The target is the 8-oxo-dGTP pyrophosphatase MutT, a NUDIX family enzyme from Pseudovibrio.

Target sequence: MQPRHKAYVYMTCGTHLLVFDEPETNIAGTLQVPGGTLDPGESYLQAARREFEEETGLSVTGALEHFEGHDYFYDHSKTLDAELHRRRFFHLNVQEKAKQNWDHYEMTPNDGGDPILFRFFWVDLANNETKSKLMMHGGFDLPLQQLCKRLNIAQ

Starting minibinder sequence: MKRKGITRKELVKEARSAVEEGIKGFPGVKKLTIIPDFSDPDNPSVYVYIIAELDSEEEVERLLIAAMKAINEKDILGYIIIKNLNQ

Backbone model:
């Protein structure tokens, strides 16, 4: 089984986390963080930087700090299609928000389809209802819990 | 839809029993947590979180396969998440 290597960026300003959704796809309303699959020859750090800049349109001007990782496996009963994702999670702390909310098109989707509209905004991790919306989806509750520890946010 | 009408408690109990049996040959396993997901009530599923001390990618793969096989044999839909403390 060959893993897909994934890198993700959790950018924070104070207790606020940068997230996005895809308002024009079948997963509209599902909150995500910037990230994606490593290109051949990339480190996880290199992929984290590249995917963040491509998906957000922002430049990384600070340190990306690795803070968490895990392996995620999914295989439906009776299927031959297994997904093994090896995930590494990076924290980018910024002192001010460069933008409050914005749209950005992903012009080169991994599957080669039409550009995908990403809608970016900030959510307050000190708000428990907001955290619940980010949790229980694809194993991303684990890095969120670790991020909250790093930020001294009650869980 | 074998799991139609199953409660959260029953699903967790069945999944935990299955996974514990399937992974009992892995002495590196330190913690097993089962979280039910009823977001699709016709197709309940579980998230299987395993914290382990494993020495290789091959051992991680064997643990993943053992856990997934365990829930598949009980016709339980699920996702396996492993945190390797040695990584």
């Amino acid at each position: 089984m060959q893993p897909r290597h994934k890198a993700y960026v959790y950018m924070t300003c104070g207790t606020h986390l940068l997230v996005f959704d895809e308002p024009e796809t079948n997963i509209a309303g599902t909150l995500q963080v910037p990230g994606g699959t490593l290109d051949p020859g990339e480190s996880y750090l290199q992929a984290a930087r590249r995917e963040f800049e491509e998906e957000t349109g922002l430049s990384v001007t600070g340190a990306l700090e690795h803070f968490e990782g895990h392996d995620y496996f999914y295989d439906h009963s009776k299927t031959l299609d297994a997904e093994l994702h090896r995930r590494r999670f990076f924290h980018l702390n910024v002192q001010e928000k460069a933008k409050q909310n914005w749209d950005h098109y992903e012009m080169t989707p991994n599957d080669g389809g039409d550009p995908i509209l990403f809608r970016f905004f900030w959510v307050d991790l000190a708000n428990n209802e907001t955290k619940s919306k980010l949790m229980m989806h694809g194993g991303f509750d684990l890095p969120l819990q670790q991020l909250c520890k790093r930020l001294n946010i009650a869980q | 839809m074998k799991r139609k009408g199953i409660t959260r408690k029953e699903l967790v109990k069945e999944a935990r029993s299955a996974v514990e049996e399937g992974i009992k040959g892995f002495p590196g396993v330190k913690k097993l947590t089962i979280i039910p997901d009823f977001s699709d009530p016709d197709n309940p599923s579980v998230y299987v979180y395993i914290i382990a001390e494993l020495d290789s990618e091959e051992e991680v793969e064997r643990l993943l396969i053992a856990a997934m096989k365990a829930i598949n044999e009980k016709d339980i839909l699920g996702y396996i998440i492993i945190k390797n403390l040695n990584q």

All structures and binding outcomes here are computational estimates, and none has been measured.

Q: The starting binder has no reliably modelled position on the target, so its contacts are unknown. Would Asp75→Thr in a loop and Ile80→Glu in its third strand strengthen its grip?

A: No, the predicted grip weakens. The variant is also unplaced, so no contacts explain why.

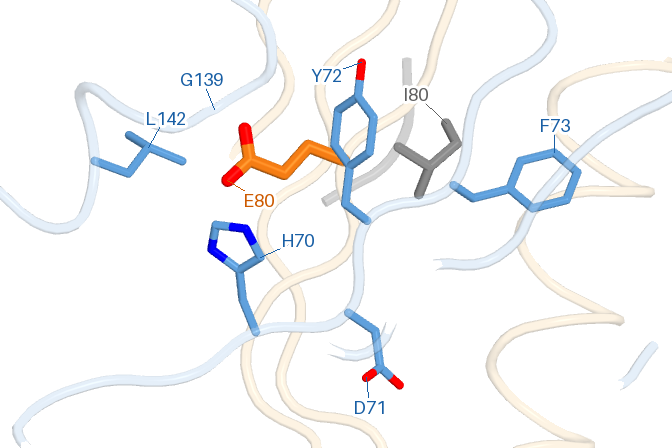
Binder Ile80→Glu near target His70, Tyr72 and Phe73, with old side chains gray, new ones orange and target residues blue. Only one of the repeated predictions is pictured each time, with dashes for its possible hydrogen bonds; the discussion ignores those that don't recur across predictions.

Q: Would the starting binder bind better or worse after Glu61→Val and Asn72→Tyr, both in its second helix?

A: Worse, the prediction suggests. Both side chains become more hydrophobic, but the placement remains too uncertain to offer a reason.

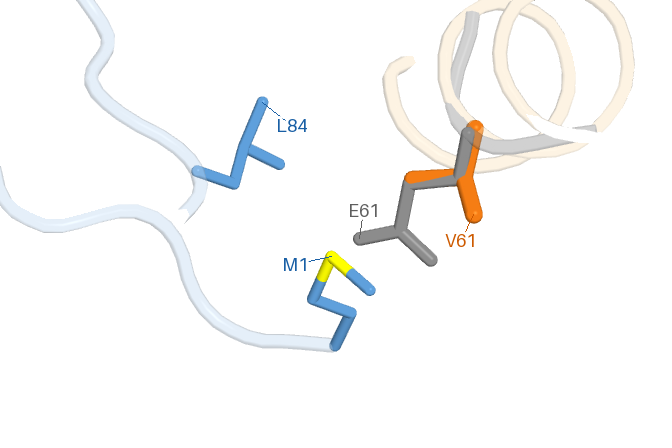
Binder Glu61→Val with target Met1 and Leu84.

Q: What is the effect of Ile35→Met, Tyr49→Trp and Lys83→Arg, one in each binder strand?

A: Neutral: predicted binding is about the same. These conservative substitutions yield no dependable placement, and the starting design remains the running best.

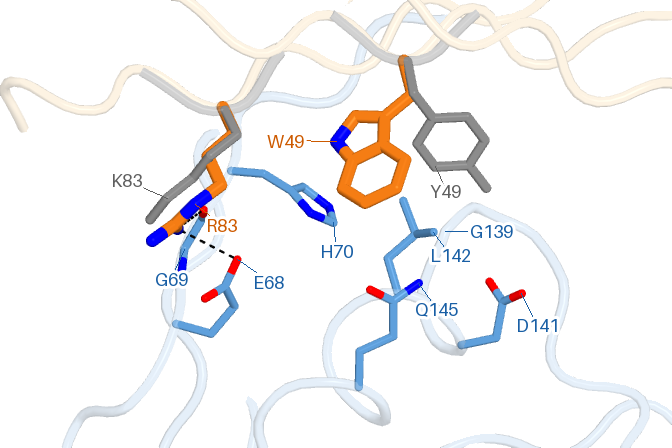
Binder Lys83→Arg and Tyr49→Trp with target Glu68, His70 and Leu142.

Q: Does a variant with Val60→Thr and Leu64→Ala, a turn apart in the second helix, hold the target more tightly?

A: Yes, far more tightly in the prediction, and it becomes the running best. The binder now has a credible placement, with both new residues against the target's Phe73. Smaller Ala64 may make room for that ring, though Thr60 could share the credit.

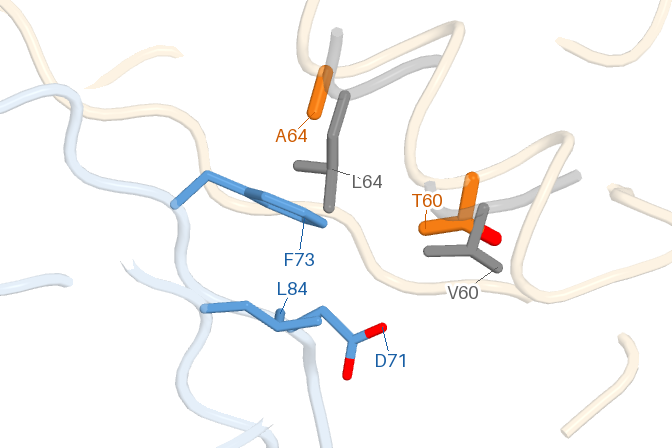
Binder Leu64→Ala and Val60→Thr with target Asp71, Phe73 and Leu84.

Q: In the second helix, Glu57 forms a salt bridge with target Arg86, and Glu61 touches target Met1. Would Glu57→Pro and Glu61→Asp strengthen the grip?

A: No, predicted binding stays roughly where it was, and neither is kept. Pro57 only grazes Arg86, while Asp61 still meets Met1. The binder's Tyr47 loses target His137, and its Lys83 gains a hydrogen bond to the backbone of target Gly69. The salt bridge seems dispensable.

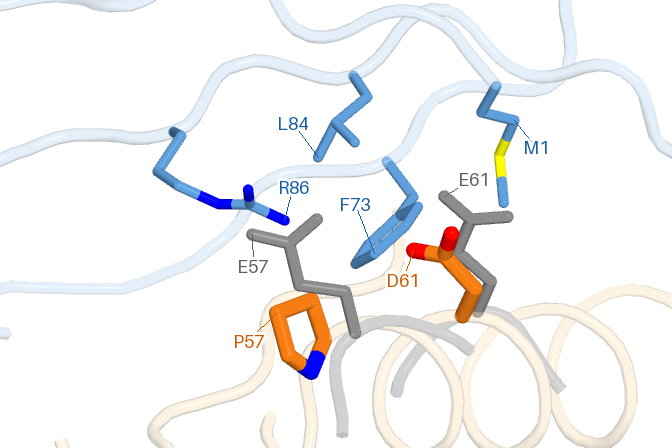
Binder Glu61→Asp and Glu57→Pro with target Met1, Leu84 and Arg86.

Q: Lys13, in the first helix, has no lasting target contact, while Met68, in the second, rests on target Ala82. Would binding be better or worse after Lys13→Glu and Met68→Gln?

A: Better, as modelled, and both enter the running best. Gln68 lies against target Phe73, Tyr74 and Asp75, hydrogen bonding to the Asp75 backbone. The binder's Leu77 and Gly78 engage target His76, and Ile65 reaches Phe73 as Thr60 and Ile82 leave it. This rearrangement may help, though Glu13 could also contribute without touching the target.

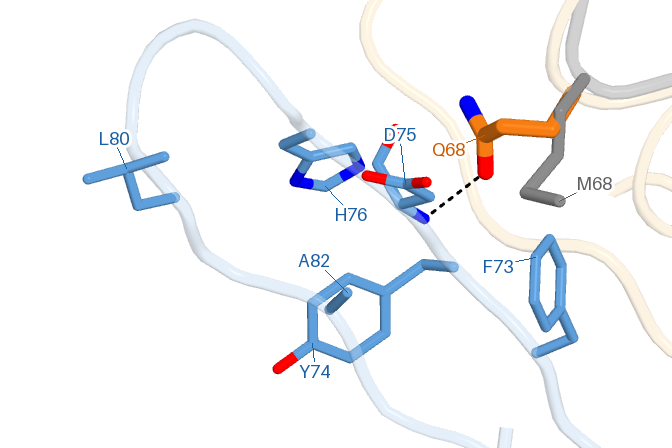
Binder Met68→Gln with target Phe73, Tyr74, Asp75 and Ala82.

Q: Thr60 touches target Asp71, Ala64 touches target Phe73, and Lys83 forms a salt bridge with target Glu68. How do Thr60→Tyr, Ala64→Trp and Lys83→Tyr affect binding?

A: Very unfavourably: predicted binding suffers badly, and the binder can no longer be placed reliably. Two large rings probably crowd the helix face that meets Phe73, and Tyr83 has no positive charge for Glu68. Their separate costs are unknown.

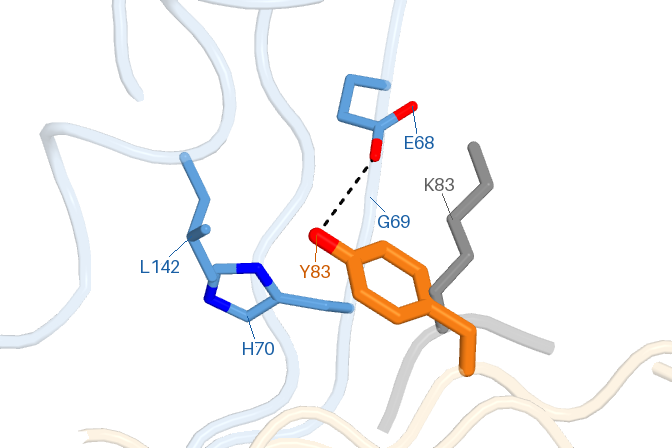
Binder Lys83→Tyr with target Glu68, Gly69 and His70.

Q: Ile65, on the second helix, touches target Phe73, and Ile81, on the third strand, sits against target His70, Tyr72 and Gly139. Does the Ile65→Val, Ile81→Tyr variant hold on more tightly?

A: Seemingly not; its predicted grip loosens greatly, and its position becomes uncertain. Tyrosine may fit poorly into the space isoleucine filled, though shortening residue 65 could also hurt.

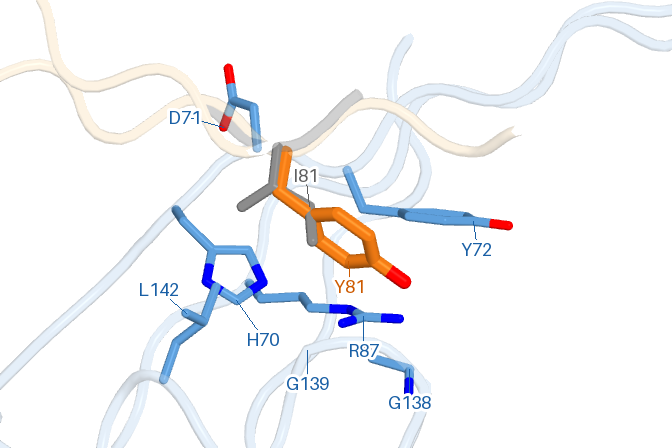
Binder Ile81→Tyr with target His70, Tyr72 and Gly139.

Q: The binder's loop residue Leu77 leans on target His76. Would Leu77→Val, together with Ile81→Leu beside target His70, Tyr72 and Gly139, strengthen the grip?

A: No, the modelled grip is much weaker. Leu81 keeps those partners and adds target Leu142, but Val77 loses His76, as do the binder's Gly78 and Tyr79. The loop's release may matter, or the strand may prefer isoleucine, whose branching near the backbone suits an extended chain.

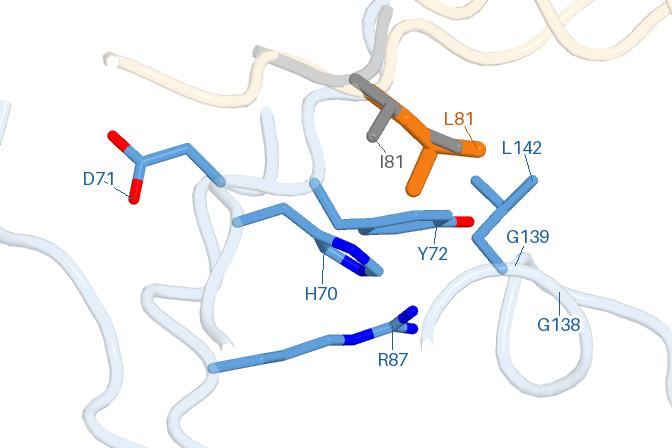
Binder Ile81→Leu with target His70, Tyr72, Gly139 and Leu142.

Q: Ala64 meets target Phe73, Tyr79 lies against target Tyr72, Tyr74 and His76, and Ile82 pairs backbone to backbone with target Asp71. Would binding be better or worse after Ala64→Ser, Tyr79→Phe and Ile82→Leu?

A: Worse, according to the prediction. All three keep their partners, though the binder's Thr60 loses Asp71. The contacts explain little; polar serine may simply suit the Phe73 ring less than alanine does.

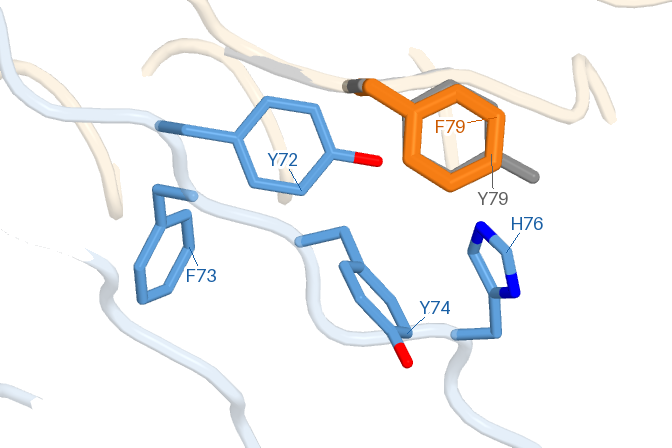
Binder Tyr79→Phe with target Tyr72, Tyr74 and His76.

Q: Arg8, in the first helix, makes no steady contact. Glu57 pairs with target Arg86, and Gln68 touches target Phe73, Tyr74 and Asp75. What is the effect of Arg8→Lys, Glu57→Arg and Gln68→Met?

A: Favourable: predicted binding improves, and all three join the running best. Lys8 stays clear of the target. Arg57 gives up the salt bridge and lies along target Pro3 and Arg86, while Met68 touches target Asp75 and Ala82.

The binder's Thr60 regains Phe73, Ile65 moves from Phe73 to target Met1, and Asn72 hydrogen bonds to Asp75, while Leu77 and Gly78 release target His76. The helix may be better seated overall. Since gains accompany both the arrival and the removal of Gln68, neither residue is clearly superior there.

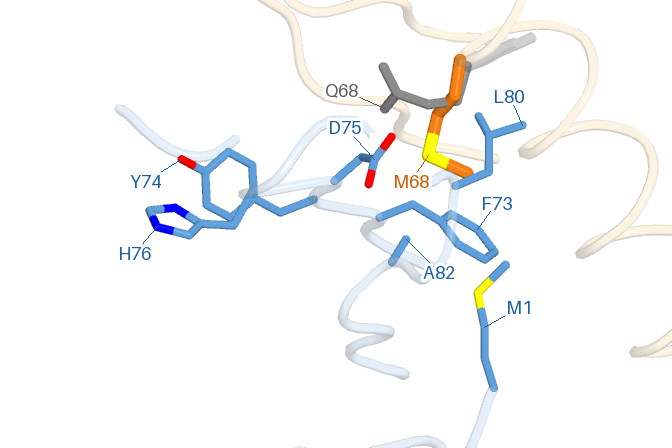
Binder Gln68→Met with target Phe73, Asp75 and Ala82.

Q: In the third strand, Tyr79 touches target Tyr72 and Tyr74, while Ile80 meets target Phe73 through both packing and a backbone hydrogen bond. Does the Tyr79→Val, Ile80→Val variant hold on more tightly?

A: Seemingly not; its predicted grip stays similar, and the running best stands. Val79 still reaches both tyrosines, and Val80 loses the packing but keeps the hydrogen bond. Strand pairing may matter more here than side-chain size.

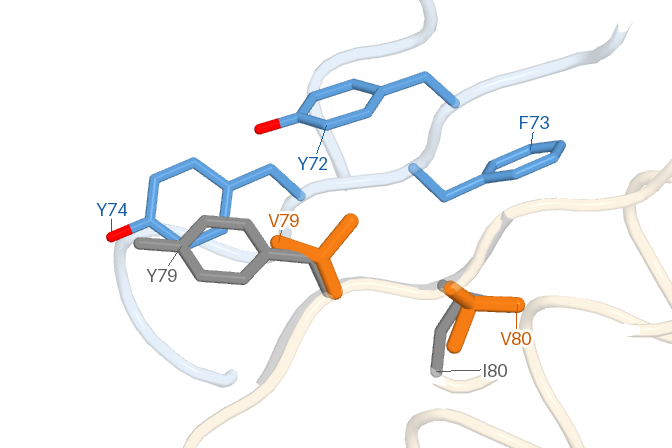
Binder Tyr79→Val and Ile80→Val with target Tyr72, Phe73 and Tyr74.

Q: Tyr49, in the second strand, rests on target Leu142. Would Tyr49→Val strengthen the grip when combined with Ile80→Val beside target Phe73?

A: No, computed binding hardly moves, and neither is kept. Val49 still touches Leu142 and Val80 retains both Phe73 interactions, although the binder's Met68 loses target Asp75. A small hydrophobic side chain appears sufficient at both positions.

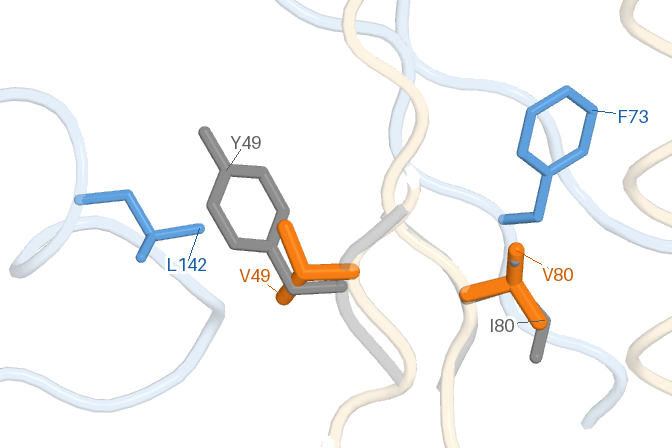
Binder Ile80→Val and Tyr49→Val with target Phe73 and Leu142.

Q: Tyr79 meets target Tyr72 and Tyr74, Ile80 pairs with target Phe73, and Lys83 with target Glu68. Would binding be better or worse after Tyr79→Val, Ile80→Thr and Lys83→His?

A: Far worse, as modelled. Val79 has no lasting contact, and Thr80 trades Phe73 for Tyr72. His83 loses the salt bridge, instead touching Phe73 and bonding to the backbone of target Asp71. The binder's Arg57 also comes close to the like-charged target Arg86.

The strand appears to have slipped out of register. Because Val79 was tolerated earlier, suspicion falls on Thr80, His83 or the combination.

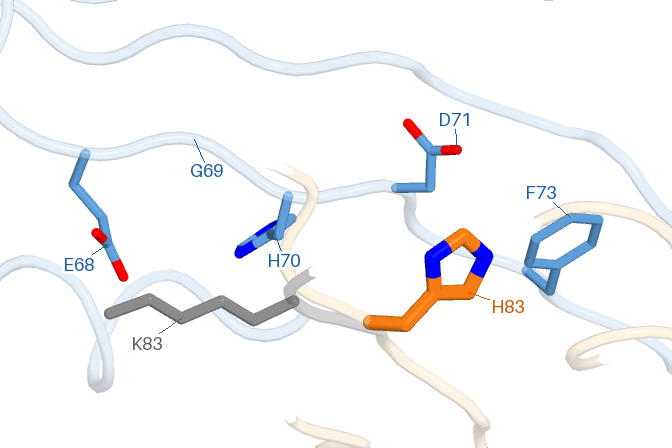
Binder Lys83→His with target Glu68, Asp71 and Phe73.

Q: Tyr47, in the second strand, touches target Gly138 and hydrogen bonds to its backbone. Asn72 hydrogen bonds to target Asp75 and touches target Lys78. How do Tyr47→Thr and Asn72→Ser affect binding?

A: Unfavourably: predicted binding suffers. Neither new residue keeps a steady contact, and the binder's Met68 loses Asp75. Both remain polar but are probably too short to reach their partners.

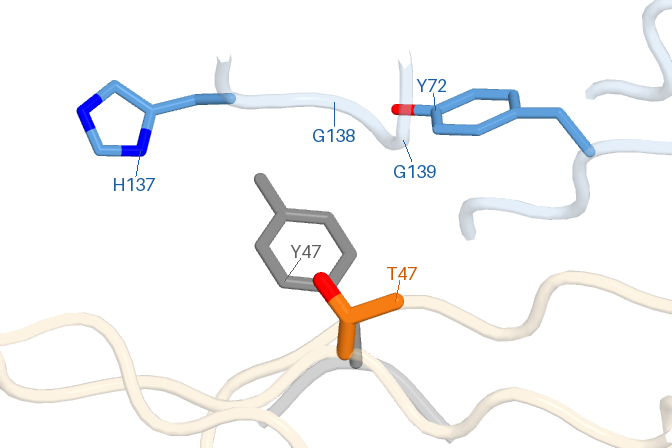
Binder Tyr47→Thr with target His137, Gly138 and Gly139.

Q: Ile65 touches target Met1, and the binder's terminal Gln87 brushes target Asp71, Arg86 and Arg88. Does the Ile65→Tyr, Gln87→Met variant hold on more tightly?

A: Seemingly not; its predicted grip loosens sharply. Tyr65 keeps Met1 and adds target Leu80 and Ala82, with a hydrogen bond to the Ala82 backbone, while Met87 only skims Arg86. These contacts do not explain the drop, but they show that touching more need not improve the prediction.

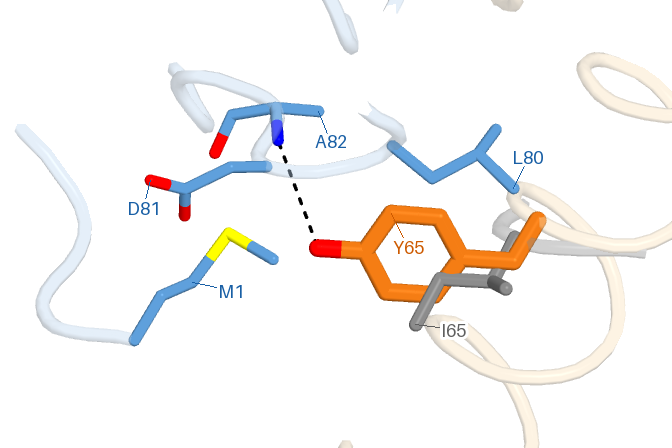
Binder Ile65→Tyr with target Met1, Leu80 and Ala82.

Q: Which design is best overall?

A: The one carrying Arg8→Lys, Lys13→Glu, Glu57→Arg, Val60→Thr and Leu64→Ala, with Met68 restored. It has a confidently modelled interface and is predicted to bind far better than the start.

Final sequence: MKRKGITKKELVEEARSAVEEGIKGFPGVKKLTIIPDFSDPDNPSVYVYIIAELDSREETERLAIAAMKAINEKDILGYIIIKNLNQ

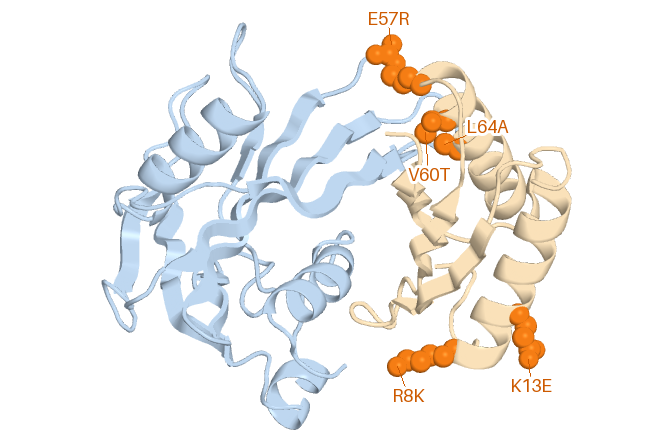
The final complex, with the target pale blue, the binder pale orange and side chains that differ from the start as orange spheres.

Q: What does this target want from a binder?

A: The predictions favour a strand paired with the target's Asp71 and Phe73 through the backbones of binder residues 82 and 80. Along it, they favour hydrophobic residues at 79 and 80, isoleucine at 81 against target His70, Tyr72 and Leu142, and lysine at 83 for target Glu68. Valine is tolerated at 49, 79 and 80.

They also favour a helix covering target Phe73 with compact residues, Thr60 and Ala64, and keeping Ile65 beside target Met1. Binder Tyr47 and Asn72 supply the reach for hydrogen bonds to target Gly138 and Asp75, whereas a salt bridge to target Arg86 appears optional.

The changes to avoid are large rings at binder positions 60, 64, 65 and 81, shortening 47 and 72, and anything that shifts the strand's register. Every variant combined substitutions, so these preferences for individual positions remain inferences.